The target was the bacterial transcriptional regulator MntR.

Target sequence: MKIQKAAEDYLETMLMLKEEKGYIRSIDIAQHLGVTKPSVTYSTKRLRENGYITMDNDGLITLTETGMEIATRIYTRHKVLTDLFTKLGVPADIAREDACKVEHDLSPETFEAICEANKKF

Starting nanobody, numbered sequentially along the chain: EVQLVESGGGVVQPGRSLRLSCAASGFTLGKLIMHWVRQAPGKGLEWIGNIDPYSYTEYNPSLKSLVTISRDDSTNTLYLQMNSLRAEDTAIYYCARGFKPKGSVEVTPEYFDYWGKGTLVTVSS

A model of the two together, with the target as the first chain:
């Protein structure tokens, strides 16, 4: 798994948790992603060192402006792709899962074309 | 410092149209999800709609035929076009940055990390 893709999955998860719970904590990330607590600790340390998040002593995570921009990009890509696949007749659970598989890998040019096509449906 | 400043409110007659603006500074509007929210006198906060970085819009189902949200990235400005205004559209209108729970049209202030100060729209004969 590429280090950039994993970082993006973490940031997207953080935004989803903030939307659902109003806060972001390491234990909730581990549960959502199905990974171990040590894996979360390592990944959040890297994200903090790279300037994407801050973290207090209680494990409360805040997205920085840069982290928020990345998280928003992946989050909205997920929504657009899920919507497209659903419109194509893919069952909702499969559409969501396949959107997760694809959302990190599309070039900006391809994703923009998908957005334009999806708006015409 | 992040700031959001709404403008364009005022008194209008029923049936008329009005365009509200929200000037943003301290961040790039087009990189985040932006919302319009309103509060009628004595009522809670009502979500109007949003726009995402790819210019997809979502609207409150009860308002979607009456409103259009757009963005001008060159001026970092968010717009709300309101048509066929009715007396019940009298409210303070806010732009806001953040995320709301899916499917909810009633919102609370903590869903959004930054708000404008609002602009008052009064629809009266």
């Amino acid at each position: 798994m590429k280090i950039q893709k994993a970082a993006e999955d973490y940031l997207e998860t953080m935004l989803m948790l903030k939307e659902e719970k109003g806060y972001i904590r390491s234990i909730d990330i581990a549960q959502h992603l199905g990974v171990t607590k040590p894996s979360v600790t390592y990944s959040t340390k890297r994200l903090r060192e790279n300037g994407y998040i801050t973290m207090d002593n209680d494990g409360l995570i805040t997205l920085t402006e840069t982290g928020m921009e990345i998280a928003t990009r992946i989050y909205t890509r997920h929504k657009v792709l899920t919507d497209l696949f659903t419109k194509l007749g893919v069952p909702a659970d499969i559409a969501r899962e396949d959107a997760c598989k694809v959302e990190h890998d599309l070039s900006p040019e391809t994703f923009e074309a998908i957005c334009e096509a999806n708006k015409k449906f | 410092e992040v700031q959001l400043v709404e403008s364009g409110g005022g008194v209008v007659q029923p049936g008329r149209s009005l365009r509200l603006s929200c000037a943003a500074s301290g961040f790039t509007l087009g990189k985040l999800i932006m919302h319009w929210v309103r509060q009628a006198p004595g009522k809670g906060l009502e979500w109007i709609g949003n726009i995402d970085p790819y210019s997809y819009t979502e609207y409150n189902p009860s308002l979607k035929s009456l409103v259009t949200i757009s963005r001008d990235d060159s001026t970092n400005t968010l717009y709300l076009q309101m048509n066929s205004l009715r007396a019940e559209d009298t409210a303070i209108y806010y732009c806001a940055r953040g995320f709301k729970p899916k499917g909810s049209v009633e919102v609370t202030p903590e869903y959004f990390d930054y708000w404008g100060k609002g602009t008052l729209v009064t629809v009266s004969s």

All structures and binding effects described here are computed predictions, not experimental observations.

## Variant 1: P53S/E58P/F99S

In the starting binder, the first reference, P53 in CDR2 rested on target T72 and T76, E58 formed a salt bridge with target K79, and F99 in CDR3 lay against target L15, M68 and Y75. By prediction, the mutant should bind far less avidly than the reference. It could not be placed reliably on MntR. Losing an aromatic ring and a charge pair together may have stripped away too much interface.

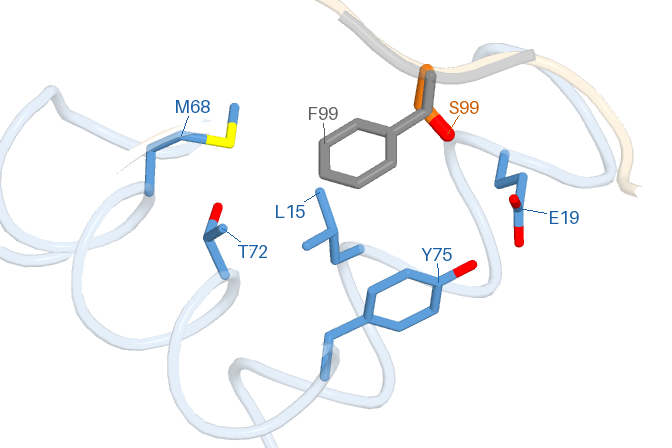
F99S, overlaid on the earlier pose, with the old side chain gray, the new one orange, and target L15, E19, M68, T72 and Y75 blue. Throughout, dashed lines are the polar contacts of just the one model drawn; the text counts only contacts that most of the models share.

## Variant 2: D52L/P53L/K102P

Binder D52 touched target T76, P53 touched target T72 and T76, and K102 grazed target E19. Predicted binding moved upward, and this variant became the reference. L52 now reached target Y75, T76 and K79, while L53 added target R73. Binder Y56 gained target K79 and D83, although Y54 lost target T76, R77 and a backbone hydrogen bond to K119. The leucines probably covered this helix better, since even lysine and arginine offer nonpolar stems, but no mutation was tested alone.

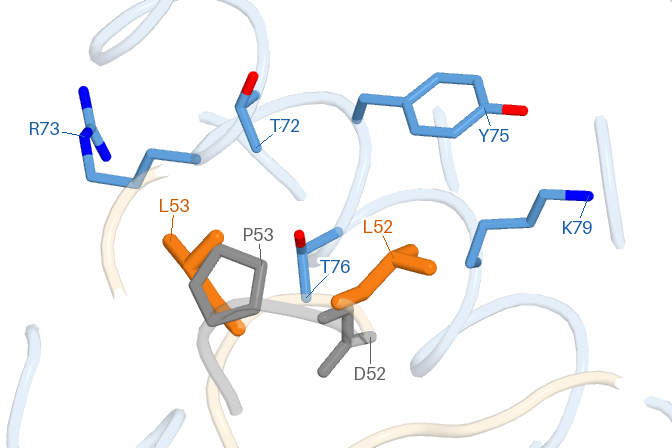
D52L and P53L with target T72, R73, Y75, T76 and K79.

## Variant 3: Y56L/F99Y

Binder Y56 lay across target K79, V80 and D83, and F99 against target L15 and E19. In this binder, the pair reduced predicted binding. L56 only skimmed the target, whereas Y99 kept its neighbors and added target M68, and Y54 recovered target T76 and the bond to K119. The shorter reach of leucine is the likelier cost, though the added hydroxyl at 99 may have contributed.

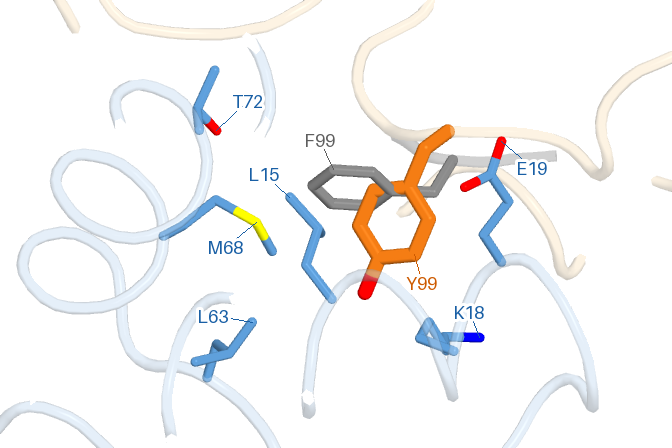
F99Y with target L15, K18, E19, L63, M68 and T72.

## Variant 4: L53H/Y56E/P102Y

Binder L53 covered target T72, R73 and T76, Y56 covered target K79, V80 and D83, and P102 brushed target E19. The variant's computed affinity sank far below the reference, and no dependable complex emerged. Two packing side chains had become more polar, and E56 may also have been repelled by target D83.

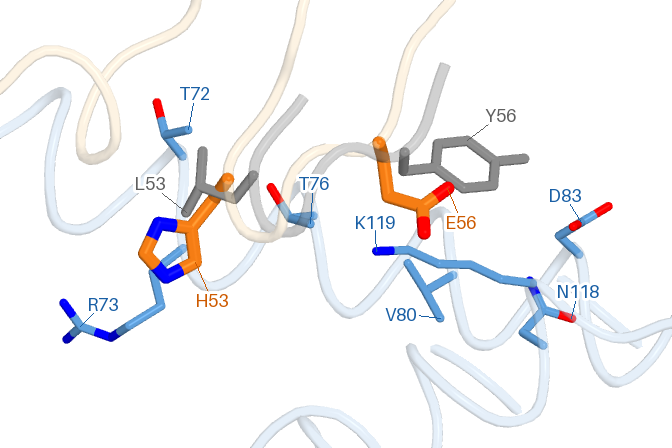
L53H and Y56E with target T72, R73, T76, V80, D83, N118 and K119.

## Variant 5: Y54G/K100R/P101F

Binder Y54 sat against F111, E112 and C115 on the target's C-terminal helix, while K100 and P101 lightly touched target E19. In the model, these mutations appeared to leave the nanobody worse at binding. G54 made only glancing contact with target C115 and K119, R100 stayed peripheral, and F101 settled against target E19. That gain probably could not replace the tyrosine ring.

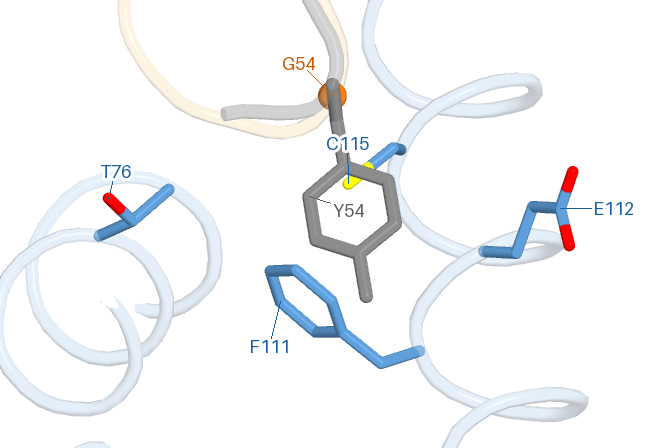
Y54G with target T76, F111, E112 and C115.

## Variant 6: G26Y/L52E/L53S

Binder G26 had no stable partner, L52 contacted target Y75, T76 and K79, and L53 contacted target T72, R73 and T76. The mutant was expected to bind less avidly than the reference. E52 made a hydrogen bond to target T76 and a salt bridge with K79, but S53 hardly reached the helix, Y26 stayed free, and binder I33 lost target Y75. The polar bonds, which carry a desolvation cost, apparently did not repay the lost leucine packing.

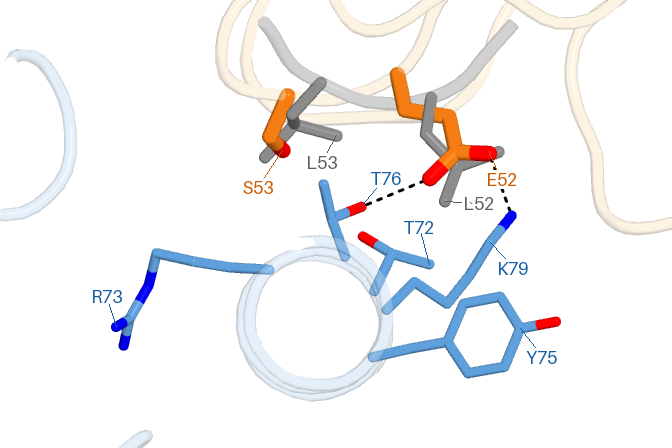
L52E and L53S with target T72, R73, Y75, T76 and K79.

## Variant 7: I33F/Y56R/F99V

Binder I33 in CDR1 rested on target T72 and Y75, Y56 on target K79, V80 and D83, and F99 on target L15 and E19. The predicted direction for binding was steeply downward. With no reliable placement, the cause is uncertain, but phenylalanine might have crowded the helix while valine fell short of it or its neighbor, and arginine would have brought positive charge near target K79.

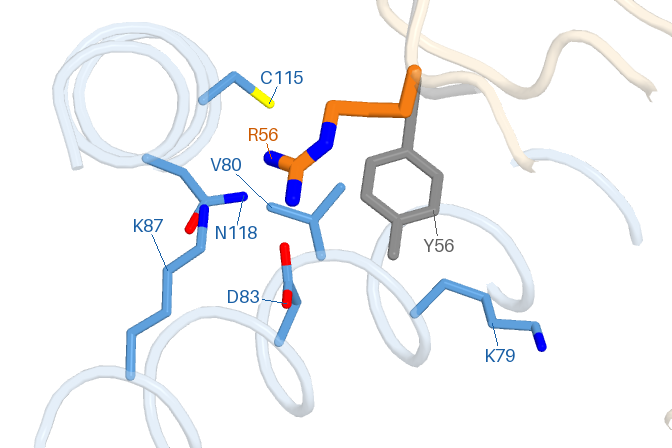
Y56R, overlaid on the earlier pose, with target K79, V80, D83, K87, C115 and N118.

## Variant 8: Y54I/F99W/P101D

Binder Y54 met target F111, E112 and C115, F99 met target L15 and E19, and P101 grazed that same glutamate. Here the mutations sharply reduced modelled binding, leaving no well-defined complex. Isoleucine and tryptophan are both hydrophobic, so shape may matter at 54 and 99. Alternatively, D101 may have been repelled by target E19.

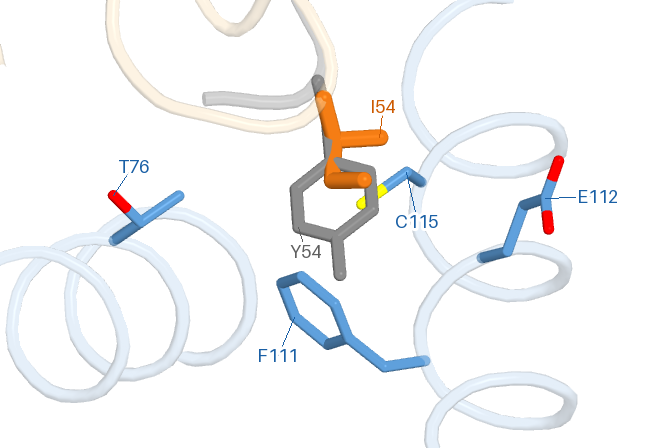
Y54I with target T76, F111, E112 and C115.

## Variant 9: F27P/L52G/R97E

Binder F27 brushed target E65, R97 formed a salt bridge with it, and L52 lay on target Y75, T76 and K79. Predicted affinity fell far below the reference, and the binding mode was unresolved. Each mutation offers a plausible cause: R97E put an acid opposite an acid, L52G removed a packing side chain, and F27P may have distorted CDR1.

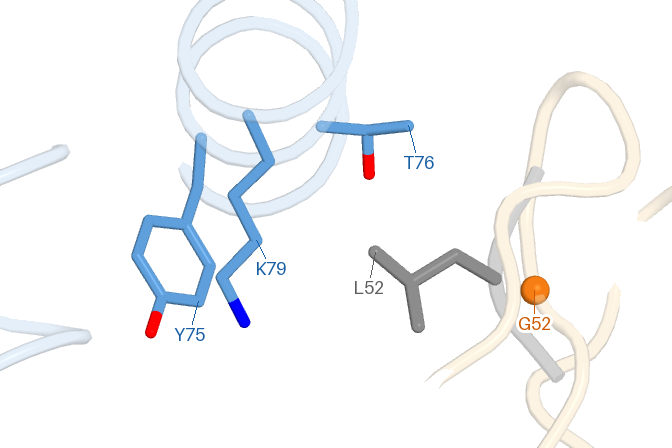
L52G with target Y75, T76 and K79.

## Variant 10: L53G/Y56E

Binder L53 and Y56 covered successive stretches of one target helix, T72, R73 and T76, then K79, V80 and D83. In the model, the pair left the nanobody much worse at binding, without a credible docked position. As in variant 4, changing both side chains probably cost too much packing, although their shares cannot be separated.

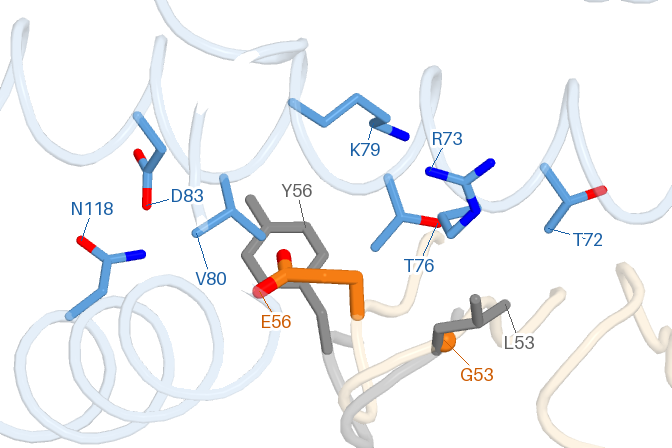
L53G and Y56E with target T72, R73, T76, K79, V80, D83 and N118.

## Variant 11: K31S/Y54Q/Y56K

Binder K31 leaned on target E69, Y54 on target F111, E112 and C115, and Y56 on target K79, V80 and D83. The mutant was predicted to bind far less avidly than the reference. No trustworthy interface was obtained, but flexible polar chains were plausibly poor substitutes for the broad, rigid faces of the tyrosines.

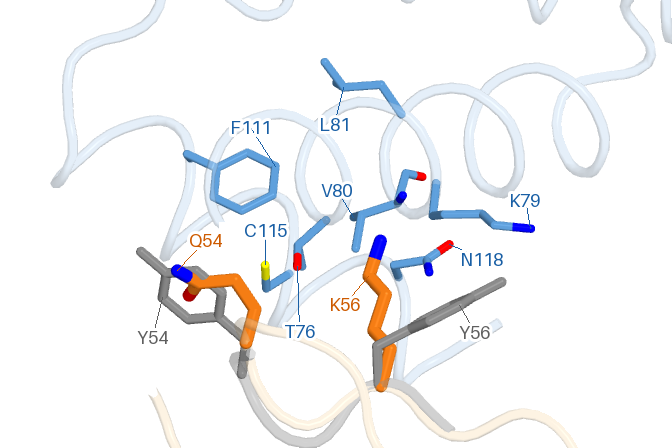
Y54Q and Y56K, overlaid on the earlier pose, with target T76, K79, V80, L81, F111, C115 and N118.

## Variant 12: S55D/K100D

Binder S55 had no persistent contact, and K100 only grazed target E19. Computed binding went up, making this the new reference. D55 remained free, while D100 lay against target Y75 and hydrogen-bonded to it, and binder F99 gained target L63 and M68. These gains may have outweighed the closeness of D100 to the like-charged target E19, though an indirect effect of D55 is also possible.

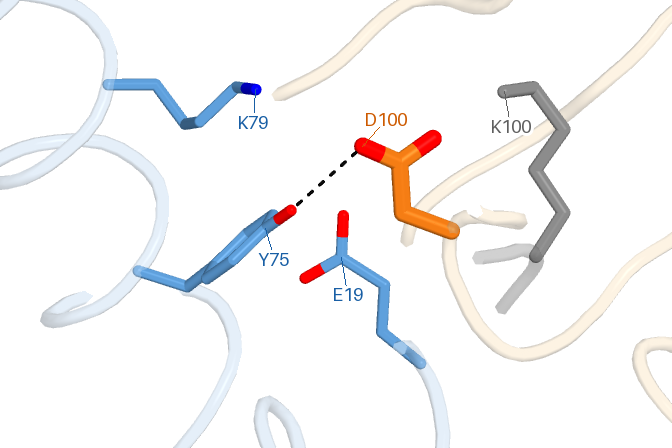
K100D, with the old binder overlaid on the new pose, beside target E19, Y75 and K79.

## Variant 13: L52F/Y54F/P102A

Binder L52 contacted target Y75, T76 and K79, Y54 contacted target F111, E112 and C115, and P102 now rested on target E19. In this binder, the mutations greatly reduced predicted binding, and no convincing complex formed. Phenylalanine may have been too bulky at 52, the hydroxyl at 54 may have mattered, or alanine may have loosened CDR3.

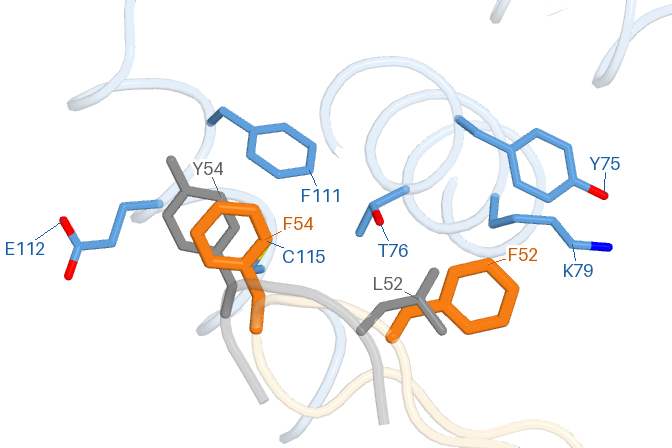
L52F and Y54F with target Y75, T76, K79, F111, E112 and C115.

## Variant 14: D100K/P102S/Y111D

Binder D100 bonded to target Y75 close to E19, P102 rested on target E19, and binder Y111 brushed target K18 and E19. Predicted affinity rose above the reference, and the variant took its place. The restored K100 and new D111 made no lasting contacts, while S102 stayed on target E19. Binder F99 gained target E19 and Y75 but lost L63. Relieving repulsion near target E19 may have helped, but since opposite changes at 100 both accompanied improvements, neither residue can be credited.

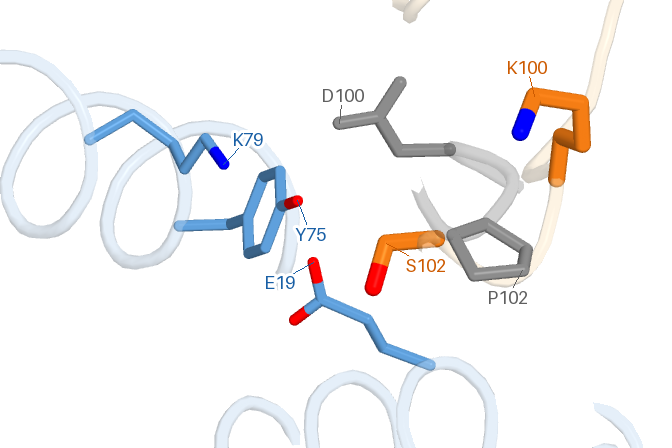
D100K and P102S with target E19, Y75 and K79.

## Variant 15: Y54G/P101F/P109A

Binder Y54 lay on target F111, E112 and C115, P101 lay on target E19, and P109 had no regular partner. Modelled binding moved sharply downward. G54 merely grazed target K119, F101 kept target E19, A109 stayed free, and binder F99 lost target K18. As in variant 5, losing hold of the C-terminal helix is the likely explanation, though P101F was present both times.

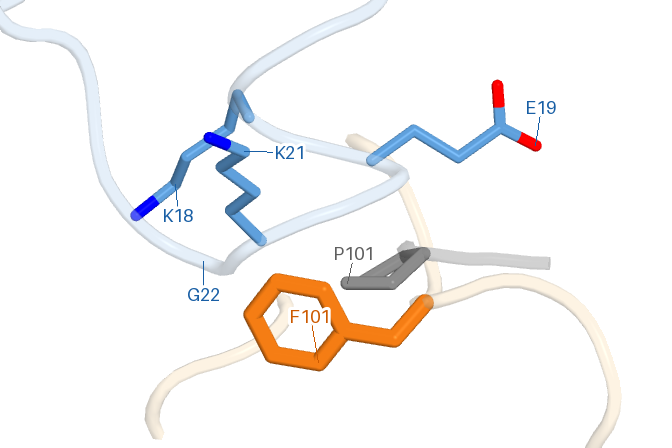
P101F with target K18, E19, K21 and G22.

## Variant 16: K31N/L32K

In CDR1, K31 touched target E69, and L32 nestled against target E65, M68 and E69. The pair reduced computed binding. N31 disengaged, and K32 traded the leucine's packing for a salt bridge with target E65. Meanwhile binder R97 lost its own bridge to that glutamate, and S102 left target E19. The lysine seems to have displaced an existing charge pair while giving up contact with the methionine.

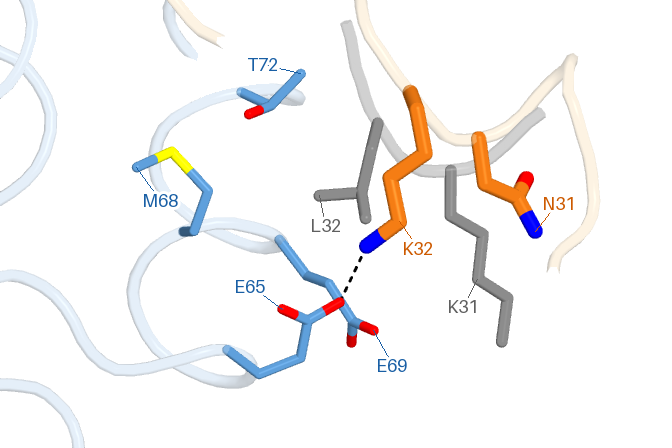
K31N and L32K with target E65, M68, E69 and T72.

## Variant 17: L32F/S102R

Binder L32 contacted target E65, M68 and E69, and S102 contacted target E19. In the model, these mutations appeared to leave the nanobody worse at binding. Both new residues kept the same partners, and binder K31 even gained a salt bridge with target E69, so the contacts do not explain the decline.

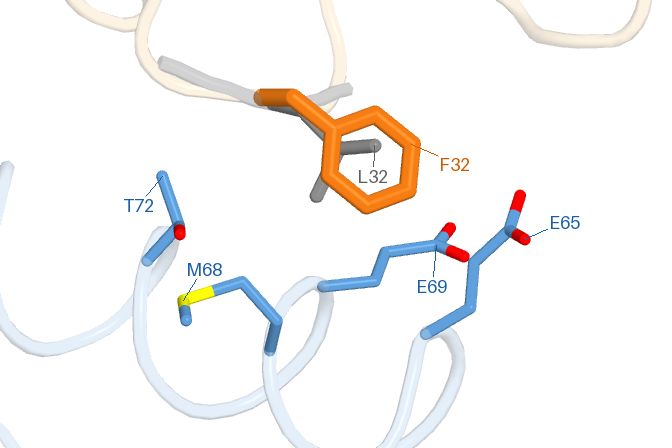
L32F with target E65, M68, E69 and T72.

## The final design and what MntR favors

The best design was variant 14, carrying D52L/P53L/S55D/K102S/Y111D relative to the start. It was predicted to bind far better than the starting nanobody, with a confidently modelled interface.

Final sequence: EVQLVESGGGVVQPGRSLRLSCAASGFTLGKLIMHWVRQAPGKGLEWIGNILLYDYTEYNPSLKSLVTISRDDSTNTLYLQMNSLRAEDTAIYYCARGFKPSGSVEVTPEDFDYWGKGTLVTVSS

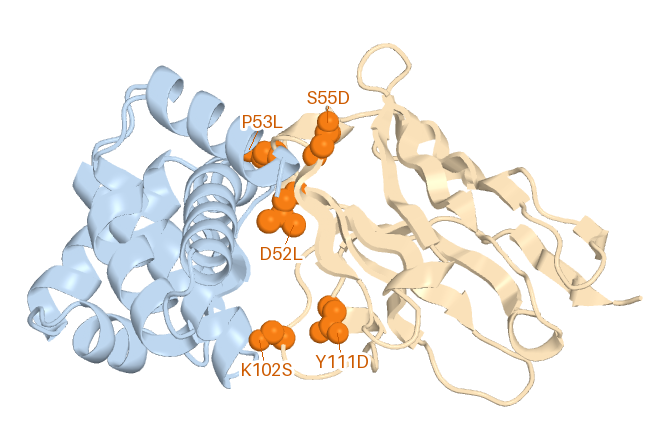
The final complex, with the target pale blue, the binder pale orange, and side chains that differ from the start as orange spheres.

The predictions favored medium-sized aliphatic side chains along the target helix from E65 to D83: binder L32 by target M68, I33 by target T72 and Y75, and leucines at 52 and 53 around target T76. They also favored keeping the binder's aromatics, with Y54 against target F111, E112 and C115, Y56 across target K79, V80 and D83, and F99 near target L15 and Y75. Binder R97 and E58 supplied complementary charges for target E65 and K79, while positions 55, 100, 102 and 111 accepted some change.

Because mutations always came in groups, these preferences are inferences. The predictions argued against shrinking or charging the packing residues, enlarging them to bulkier rings, reversing the charge at 97, or trading nonpolar contact for a new salt bridge.